# A minibinder on an ester cyclase: reading the interface one variant at a time

The surface covered here is a mostly greasy patch on an ester cyclase from Chloroflexota, built from one helix and the loops beside it, with a few acidic residues among the nonpolar ones. The binder is a 71-residue minibinder.

Target sequence: MVSTKNQAAFLQAIEQWNSGNLNAYLELYDEHVVLNGFPPGLPPGRVGARLFYEGIWAAFPGSHLILHDLILEDDRLACRYELEATHQGEFMGVPPTGKKVRVPGITICRFEDGVCVERWNQADMMGWMQQLGAMPQ

Starting binder sequence: EIRIALERRVGDLHVVAYLAREPGQPGPFLVKVNDKPVAYAFLDASLTEEEVRRRIEERVERVIARELAKQ

Predicted structure:
Amino acid sequence: MVSTKNQAAFLQAIEQWNSGNLNAYLELYDEHVVLNGFPPGLPPGRVGARLFYEGIWAAFPGSHLILHDLILEDDRLACRYELEATHQGEFMGVPPTGKKVRVPGITICRFEDGVCVERWNQADMMGWMQQLGAMPQ
Amino acid sequence: EIRIALERRVGDLHVVAYLAREPGQPGPFLVKVNDKPVAYAFLDASLTEEEVRRRIEERVERVIARELAKQ
């Protein structure tokens, strides 16, 4: 079933992220995936996703995703999650602080044949910066 | 488009800065040491190309200094 295939693909990708396997996580995405709610200036597609997530892993190595709500309808999957990590590299102009963070977020993925072709993501960026003890510069 | 903005070899360290920013636009750069991501920074749209180059050079130098201190 389409919803079951999409859920399986999403959950497997999260497990790969949590296991430290970025290459396997990125297999969730189509080569030409459209990413909404991501910083400007990234190349389009999976290449841009890789650059962004390599940046996250540079600043927050060992980051871990906790899934709270998972809602499926037709070709869409919505997830309410938290990112847990320790700030060990520069992020958004903030030098590493060593602080632990828990950043809530919500994402919607649109699938075609078990592959994410478009994603809308919103993480609590203000809360993230507050936990780091900094304001965006 | 991702391009190499700076590459340095110091001892066993291979340090590469990858830049995704287009002139006049905001965008990131990423520094890797021996293919491991170690720094990610966002460059504002208002920066001149000279300021971009200087920030990347300073970051790469800081990364190298930090890595050498571990030895």

On the target, the loop residues P40 and P43 lead into a helix carrying V47, L51, E54, G55 and A58, and E90 sits on a separate loop. In the starting model, the binder's I2, A20, P26, P28, L30, P37, Y40 and F42 cover the nonpolar surface. Its K32 forms a salt bridge with the target's E54, and its R59 and R62 both pair with E90.

Every structure and every outcome below is computed; nobody has measured binding here. Each variant is compared with the incumbent, meaning the best design so far, and replaces it only if it is predicted to do better.

## 1. Y40F

For the binder in complex with the target, the Y40F variant is predicted to be an affinity-enhancing change, so it becomes the incumbent. Position 40 is on the binder's fourth strand, where Y40 packs against the target's G55. F40 keeps that contact and adds F52, while the neighboring F42 trades P40 for L42. Losing the hydroxyl probably suits this nonpolar stretch of helix.

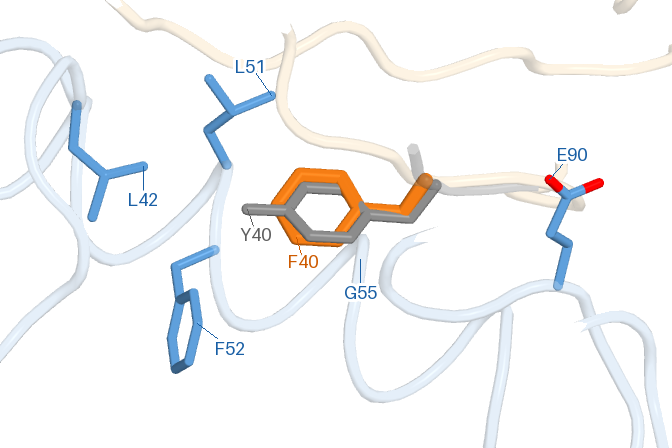
Close-up of Y40F, with the old side chain in gray, the new one in orange and target residues L42, L51, F52, G55 and E90 in blue. These views use one predicted model apiece and draw its polar contacts as dashes; the text counts only contacts that most of the models share.

## 2. E1W and F40T

Once the E1W and F40T variant is considered, binding to the target is expected to decrease greatly relative to the incumbent, which stays in place. E1, in the binder's N-terminal loop, only grazes the target's P43, whereas F40 rests on F52 and G55. The model can't place either new side chain reliably. Threonine is small and partly polar, so it likely fills the space by F52 poorly, but the pair doesn't show how much W1 contributes.

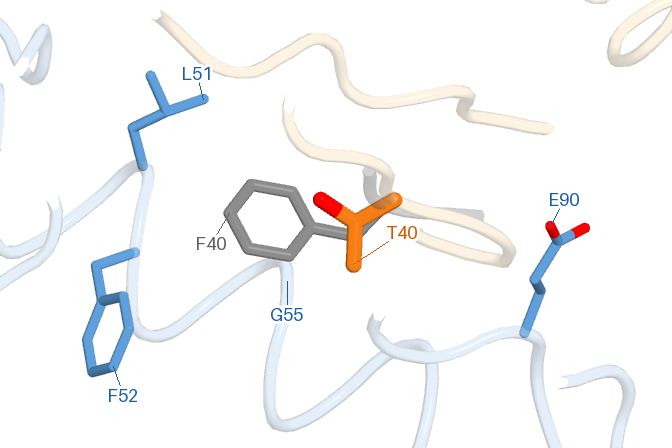
Close-up of F40T, with target residues L51, F52, G55 and E90.

## 3. L30S

Entry note: the L30S variant of this binder is predicted to bind the target much less tightly than the incumbent, which is kept. L30 is on the third strand and packs against L51 and the side of E54 on the target helix. No dependable placement comes back for S30. A short, polar side chain probably can't replace the nonpolar contact that leucine makes with L51.

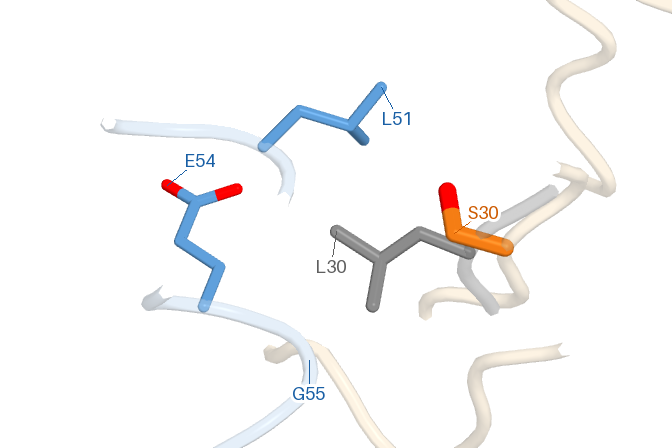
Close-up of L30S, with target residues L51, E54 and G55.

## 4. P37I and F40Y

Benchmarked against the incumbent, the P37I and F40Y variant is predicted to rank far lower for binding, and it is set aside. Both residues are on the fourth strand: P37 touches E54 and A58 of the target, and F40 touches F52 and G55. Neither replacement is modelled with confidence. F40Y simply restores the starting residue, which was predicted to be only plainly weaker, so the larger drop suggests that I37 is a poor fit, at least in this pairing.

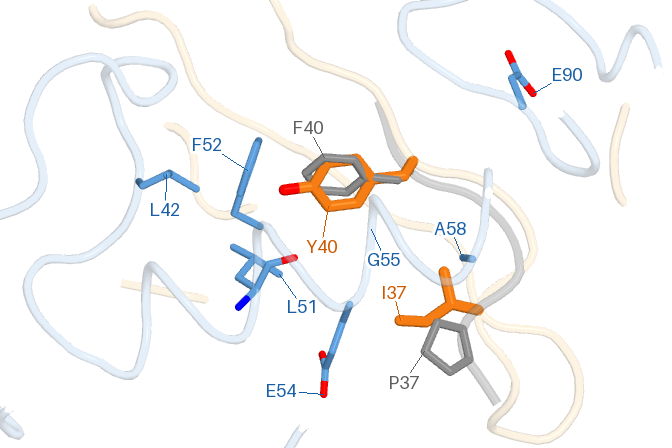
Close-up of F40Y and P37I, with target residues L42, L51, F52, E54, G55, A58 and E90.

## 5. L30I and F42L

For the binder in complex with the target, the L30I and F42L variant is predicted to be an affinity-reducing change, and the incumbent stands. I30 keeps both of leucine's contacts, L51 and E54. L42 holds on to P39 and M92 but loses the target's L42, which F42 had reached, and the binder's I2 loses L51. Leucine is smaller than phenylalanine and may cover less of the loop, though the two substitutions can't be separated.

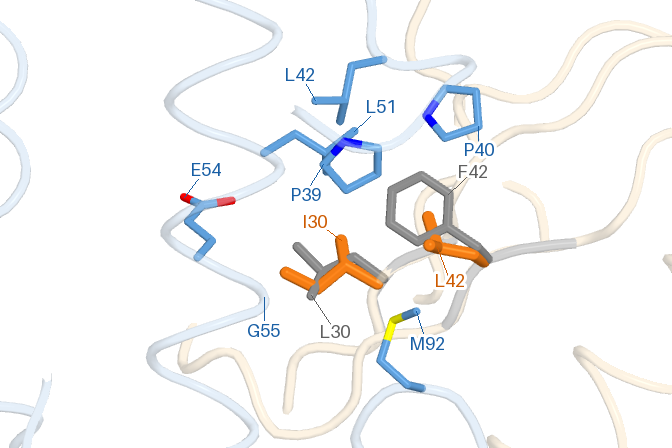
Close-up of F42L and L30I, with target residues P39, P40, L42, L51, E54, G55 and M92.

## 6. P26H and K32S

Once the P26H and K32S variant is considered, binding is expected to fall far below the incumbent, which is retained. P26, in a binder loop, packs against the target's P40. K32, on the third strand, forms the salt bridge with E54. Neither H26 nor S32 gets a trustworthy position. Serine carries no charge, so E54 probably loses its ionic partner, but the share owed to P26H remains unknown.

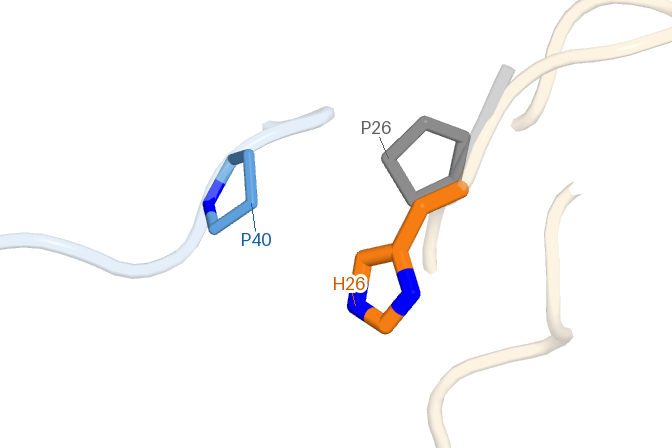
Close-up of P26H, with target residue P40.

## 7. I2H and R62Y

Entry note: the I2H and R62Y variant of this binder is predicted to bind the target much less tightly than the incumbent, so nothing carries forward. I2 sits in the N-terminal loop against V47 and L51, and R62, on the binder's helix, pairs with E90. Both replacements are left without a reliable pose. Histidine is more polar than the isoleucine it replaces, and tyrosine lacks arginine's positive charge; either loss could matter, and the pair can't say which dominates.

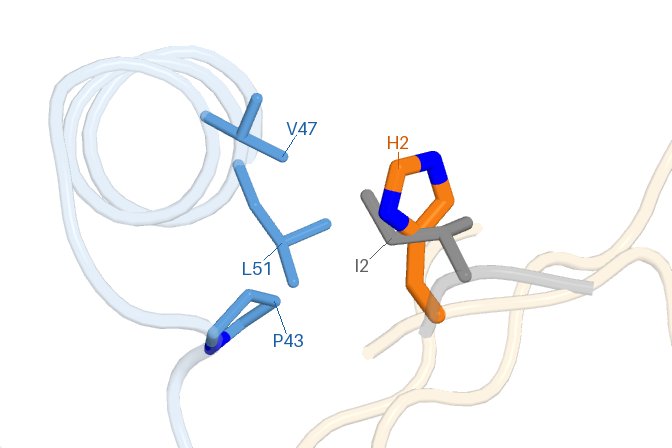
Close-up of I2H, with target residues P43, V47 and L51.

## 8. F42V

Benchmarked against the incumbent, the F42V variant is predicted to rank about equally for binding, and the incumbent is kept. On the fourth strand, F42 packs against P39, L42 and M92 of the target; the smaller V42 keeps only M92. Elsewhere, the binder's P28 picks up G41 and F40 picks up F91. Those new contacts may make up for the ones lost, as valine is still nonpolar.

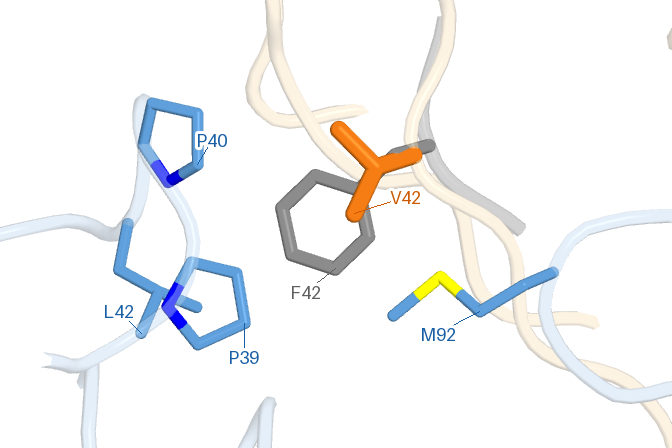
Close-up of F42V, with target residues P39, P40, L42 and M92.

## 9. E1M and P28H

For the binder in complex with the target, the E1M and P28H variant is predicted to be an affinity-enhancing change, and it becomes the incumbent. E1 only grazes P43, and M1 has no steady contact. P28, on the third strand, packs against L51; H28 instead packs on P39, G41 and L42, and its side chain hydrogen-bonds to the backbone of P40. F40 also gains L51, while F42 shifts to P40 and gives up P39, L42 and M92. Histidine can combine packing with a polar contact, which may help beside this loop, but credit stays shared with M1.

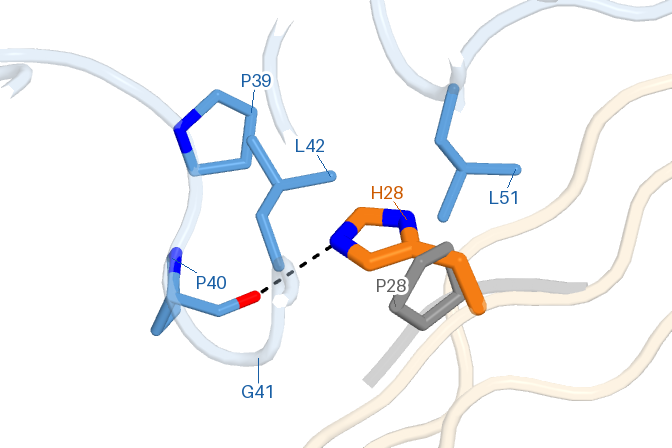
Close-up of P28H, with target residues P39, P40, G41, L42 and L51.

## 10. L30W

Once the L30W variant is considered, binding is expected to drop far below the incumbent, which stays. L30 still packs against L51 and E54, and the model finds no secure position for W30. Tryptophan is nonpolar enough for this spot, so its much larger size is the likelier problem.

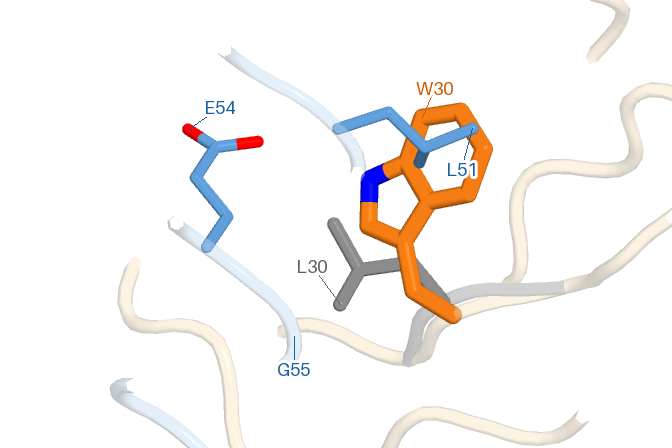
Close-up of L30W, the variant laid onto the earlier design's pose, with target residues L51, E54 and G55.

## 11. R59Y

Entry note: the R59Y variant of this binder is predicted to bind the target much less tightly than the incumbent, which remains. R59, on the binder's helix, both packs against E90 and forms a salt bridge with it. Y59 still packs there and makes a hydrogen bond to E90, but the salt bridge is gone. A neutral tyrosine probably can't stand in for a positive charge facing an acidic residue.

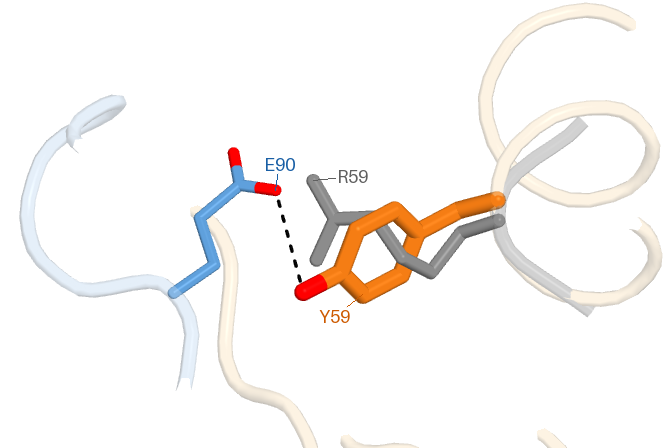
Close-up of R59Y, with target residue E90.

## 12. A20T and F40L

Benchmarked against the incumbent, the A20T and F40L variant is predicted to rank far lower for binding, and it goes no further. A20, on the second strand, packs against P43, while F40 covers L51, F52 and G55. Neither T20 nor L40 is placed convincingly. Leucine is nonpolar but not aromatic, which may count against it beside F52; whether T20 does harm too is unresolved.

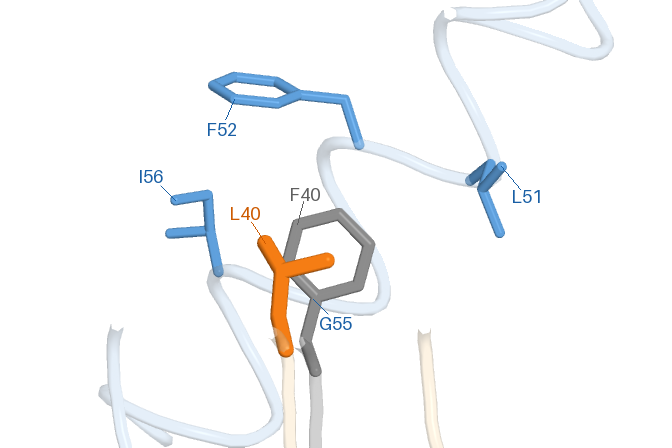
Close-up of F40L, with target residues L51, F52, G55 and I56.

## 13. F40Y

For the binder in complex with the target, the F40Y variant is predicted to be an affinity-enhancing change, and it becomes the incumbent. F40 packs on L51, F52 and G55; Y40 keeps G55, gives up the other two and gains F91, while H28 now reaches L51. This reverses the first substitution, but in a binder that now carries M1 and H28. The altered surroundings may favor tyrosine, though the contacts alone don't settle why the preference flips.

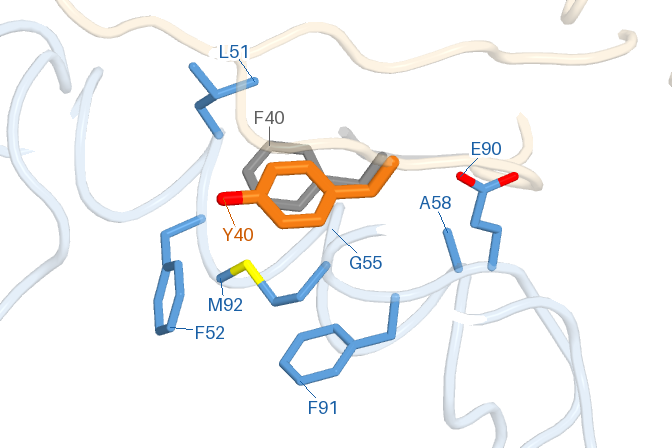
Close-up of F40Y, with target residues L51, F52, G55, A58, E90, F91 and M92.

## 14. Y40L

Once the Y40L variant is considered, binding is expected to decrease greatly relative to the incumbent, which is kept. Y40 packs against G55 and F91, and L40 has no pose that can be trusted. This time leucine is tested alone at position 40. The loss of the aromatic ring is the likely cause, since phenylalanine and tyrosine have both served here.

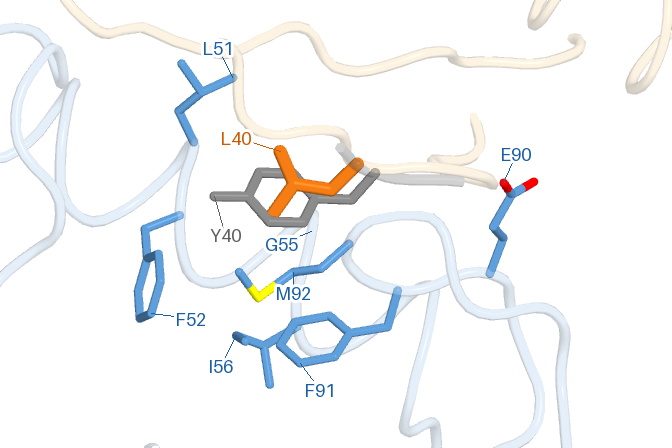
Close-up of Y40L, with target residues L51, F52, G55, I56, E90, F91 and M92.

## 15. F42M

Entry note: the F42M variant of this binder is predicted to bind the target about as tightly as the incumbent, so the incumbent stays. F42 packs against P40 and M92; M42 keeps M92 and swaps P40 for P39. Y40 gains F52, while H28 loses P39. Methionine is also sizeable and nonpolar, which probably explains the even exchange.

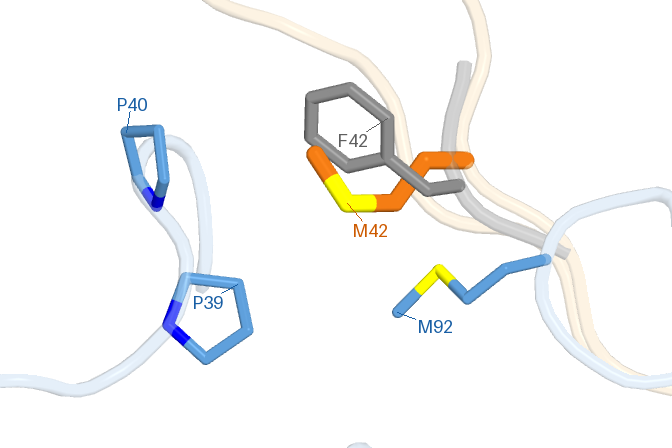
Close-up of F42M, with target residues P39, P40 and M92.

## 16. G27Q

Benchmarked against the incumbent, the G27Q variant is predicted to rank far lower for binding, and it is not adopted. G27, on the third strand, comes only lightly near G41, and Q27 makes no lasting contact. Nearby, Q25 gains G41 and Y40 gains F52, but H28 loses P39 and F42 loses P40. These shifts look too small to account for so large a drop; a bulkier side chain may disturb the strand.

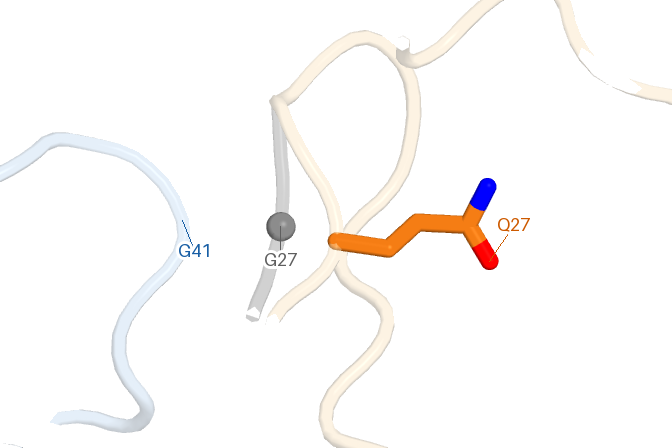
Close-up of G27Q, with target residue G41.

## 17. A39W

For the binder in complex with the target, the A39W variant is predicted to be an affinity-reducing change, and the incumbent holds. A39, on the fourth strand, just brushes A58. W39 packs against E90 instead, while P37 loses A58 and R59 loses its packing on E90. The large ring probably crowds out neighbors that were already well placed.

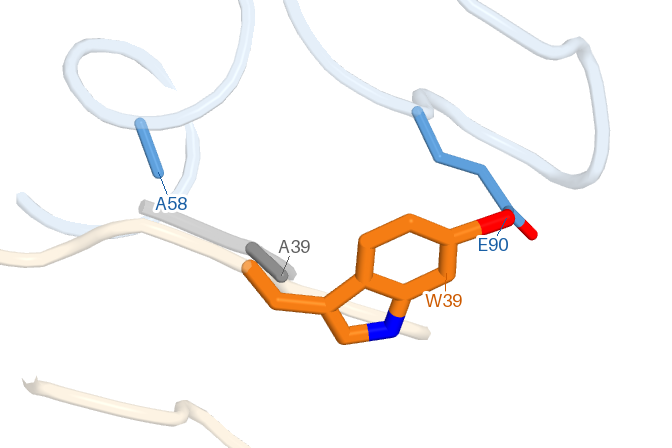
Close-up of A39W, with target residues A58 and E90.

## 18. A41S

Once the A41S variant is considered, binding is expected to stay about level with the incumbent, which is retained. A41, also on the fourth strand, has no steady target contact, while S41 forms a hydrogen bond to E90. The arginines already engage E90, so one more polar contact may add little.

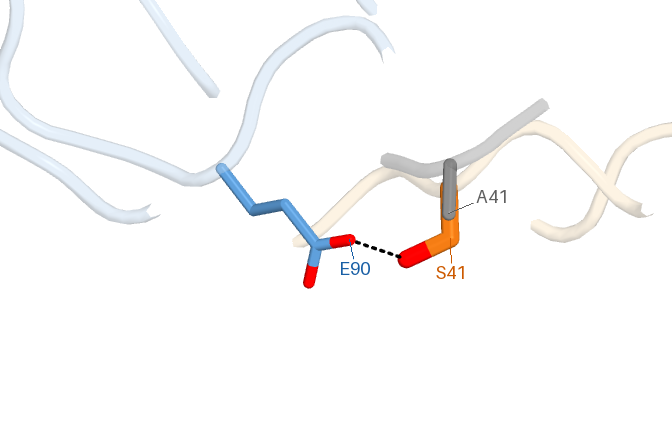
Close-up of A41S, with target residue E90.

## 19. A41S and F42M

Entry note: the A41S and F42M variant of this binder is predicted to bind the target about as tightly as the incumbent, which therefore stays. S41 now only skims G93, without the hydrogen bond to E90 modelled before. M42 again trades P40 for P39 and keeps M92, and the backbone of Y40 hydrogen-bonds with the backbone of M92. Both substitutions are mild in size, which fits the level result.

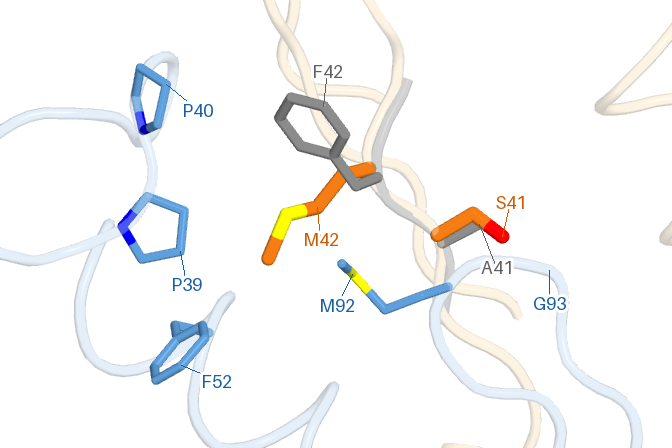
Close-up of F42M and A41S, with target residues P39, P40, F52, M92 and G93.

## The final design

The best design overall is the F40Y variant from the thirteenth comparison. Position 40 has returned to its original tyrosine, so only M1 and H28 differ from the start, yet its predicted binding is far better.

Final binder sequence: MIRIALERRVGDLHVVAYLAREPGQPGHFLVKVNDKPVAYAFLDASLTEEEVRRRIEERVERVIARELAKQ

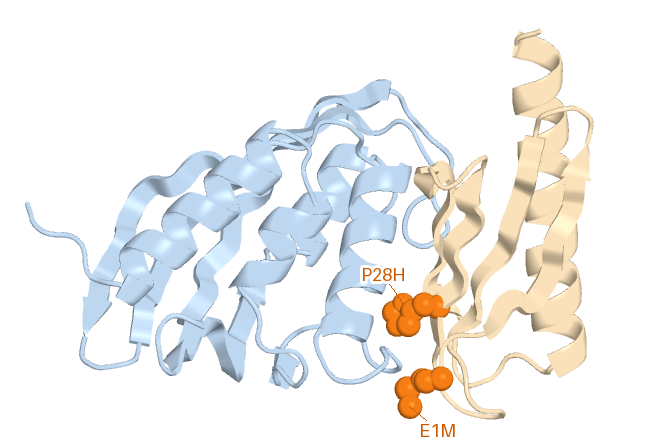
The whole final complex, with the target in pale blue, the binder in pale orange and the side chains that differ from the start as orange spheres.

## What this target wants from a binder

The predictions favor a nonpolar core flanked by positive charge. Position 30 carries much of it: leucine suits L51 and E54, while serine and tryptophan both fail badly on their own. Isoleucine keeps the same contacts, but its only test came with F42L. Position 40 wants an aromatic ring. Leucine fails there alone, and the choice between phenylalanine and tyrosine appears to depend on the surrounding residues.

Position 42 is more forgiving, with phenylalanine, valine and methionine predicted to be about equal; leucine's weaker showing came alongside L30I. At position 28, histidine looks attractive for its contacts with the P39 to L42 loop, though it arrived together with M1.

For charge, E90 wants arginine at position 59, where tyrosine's hydrogen bond isn't enough. R62 and K32 probably matter in the same way, to E90 and E54 respectively, but each was replaced only alongside another residue. The same doubt covers I2, A20, P26 and P37, whose existing contacts are still sensible to keep.

Finally, the predictions favor avoiding bulk where the binder is small: glycine at position 27 and alanine at 39 both do better than the larger residues tried. Position 41 accepts alanine or serine, with no expected gain from the change.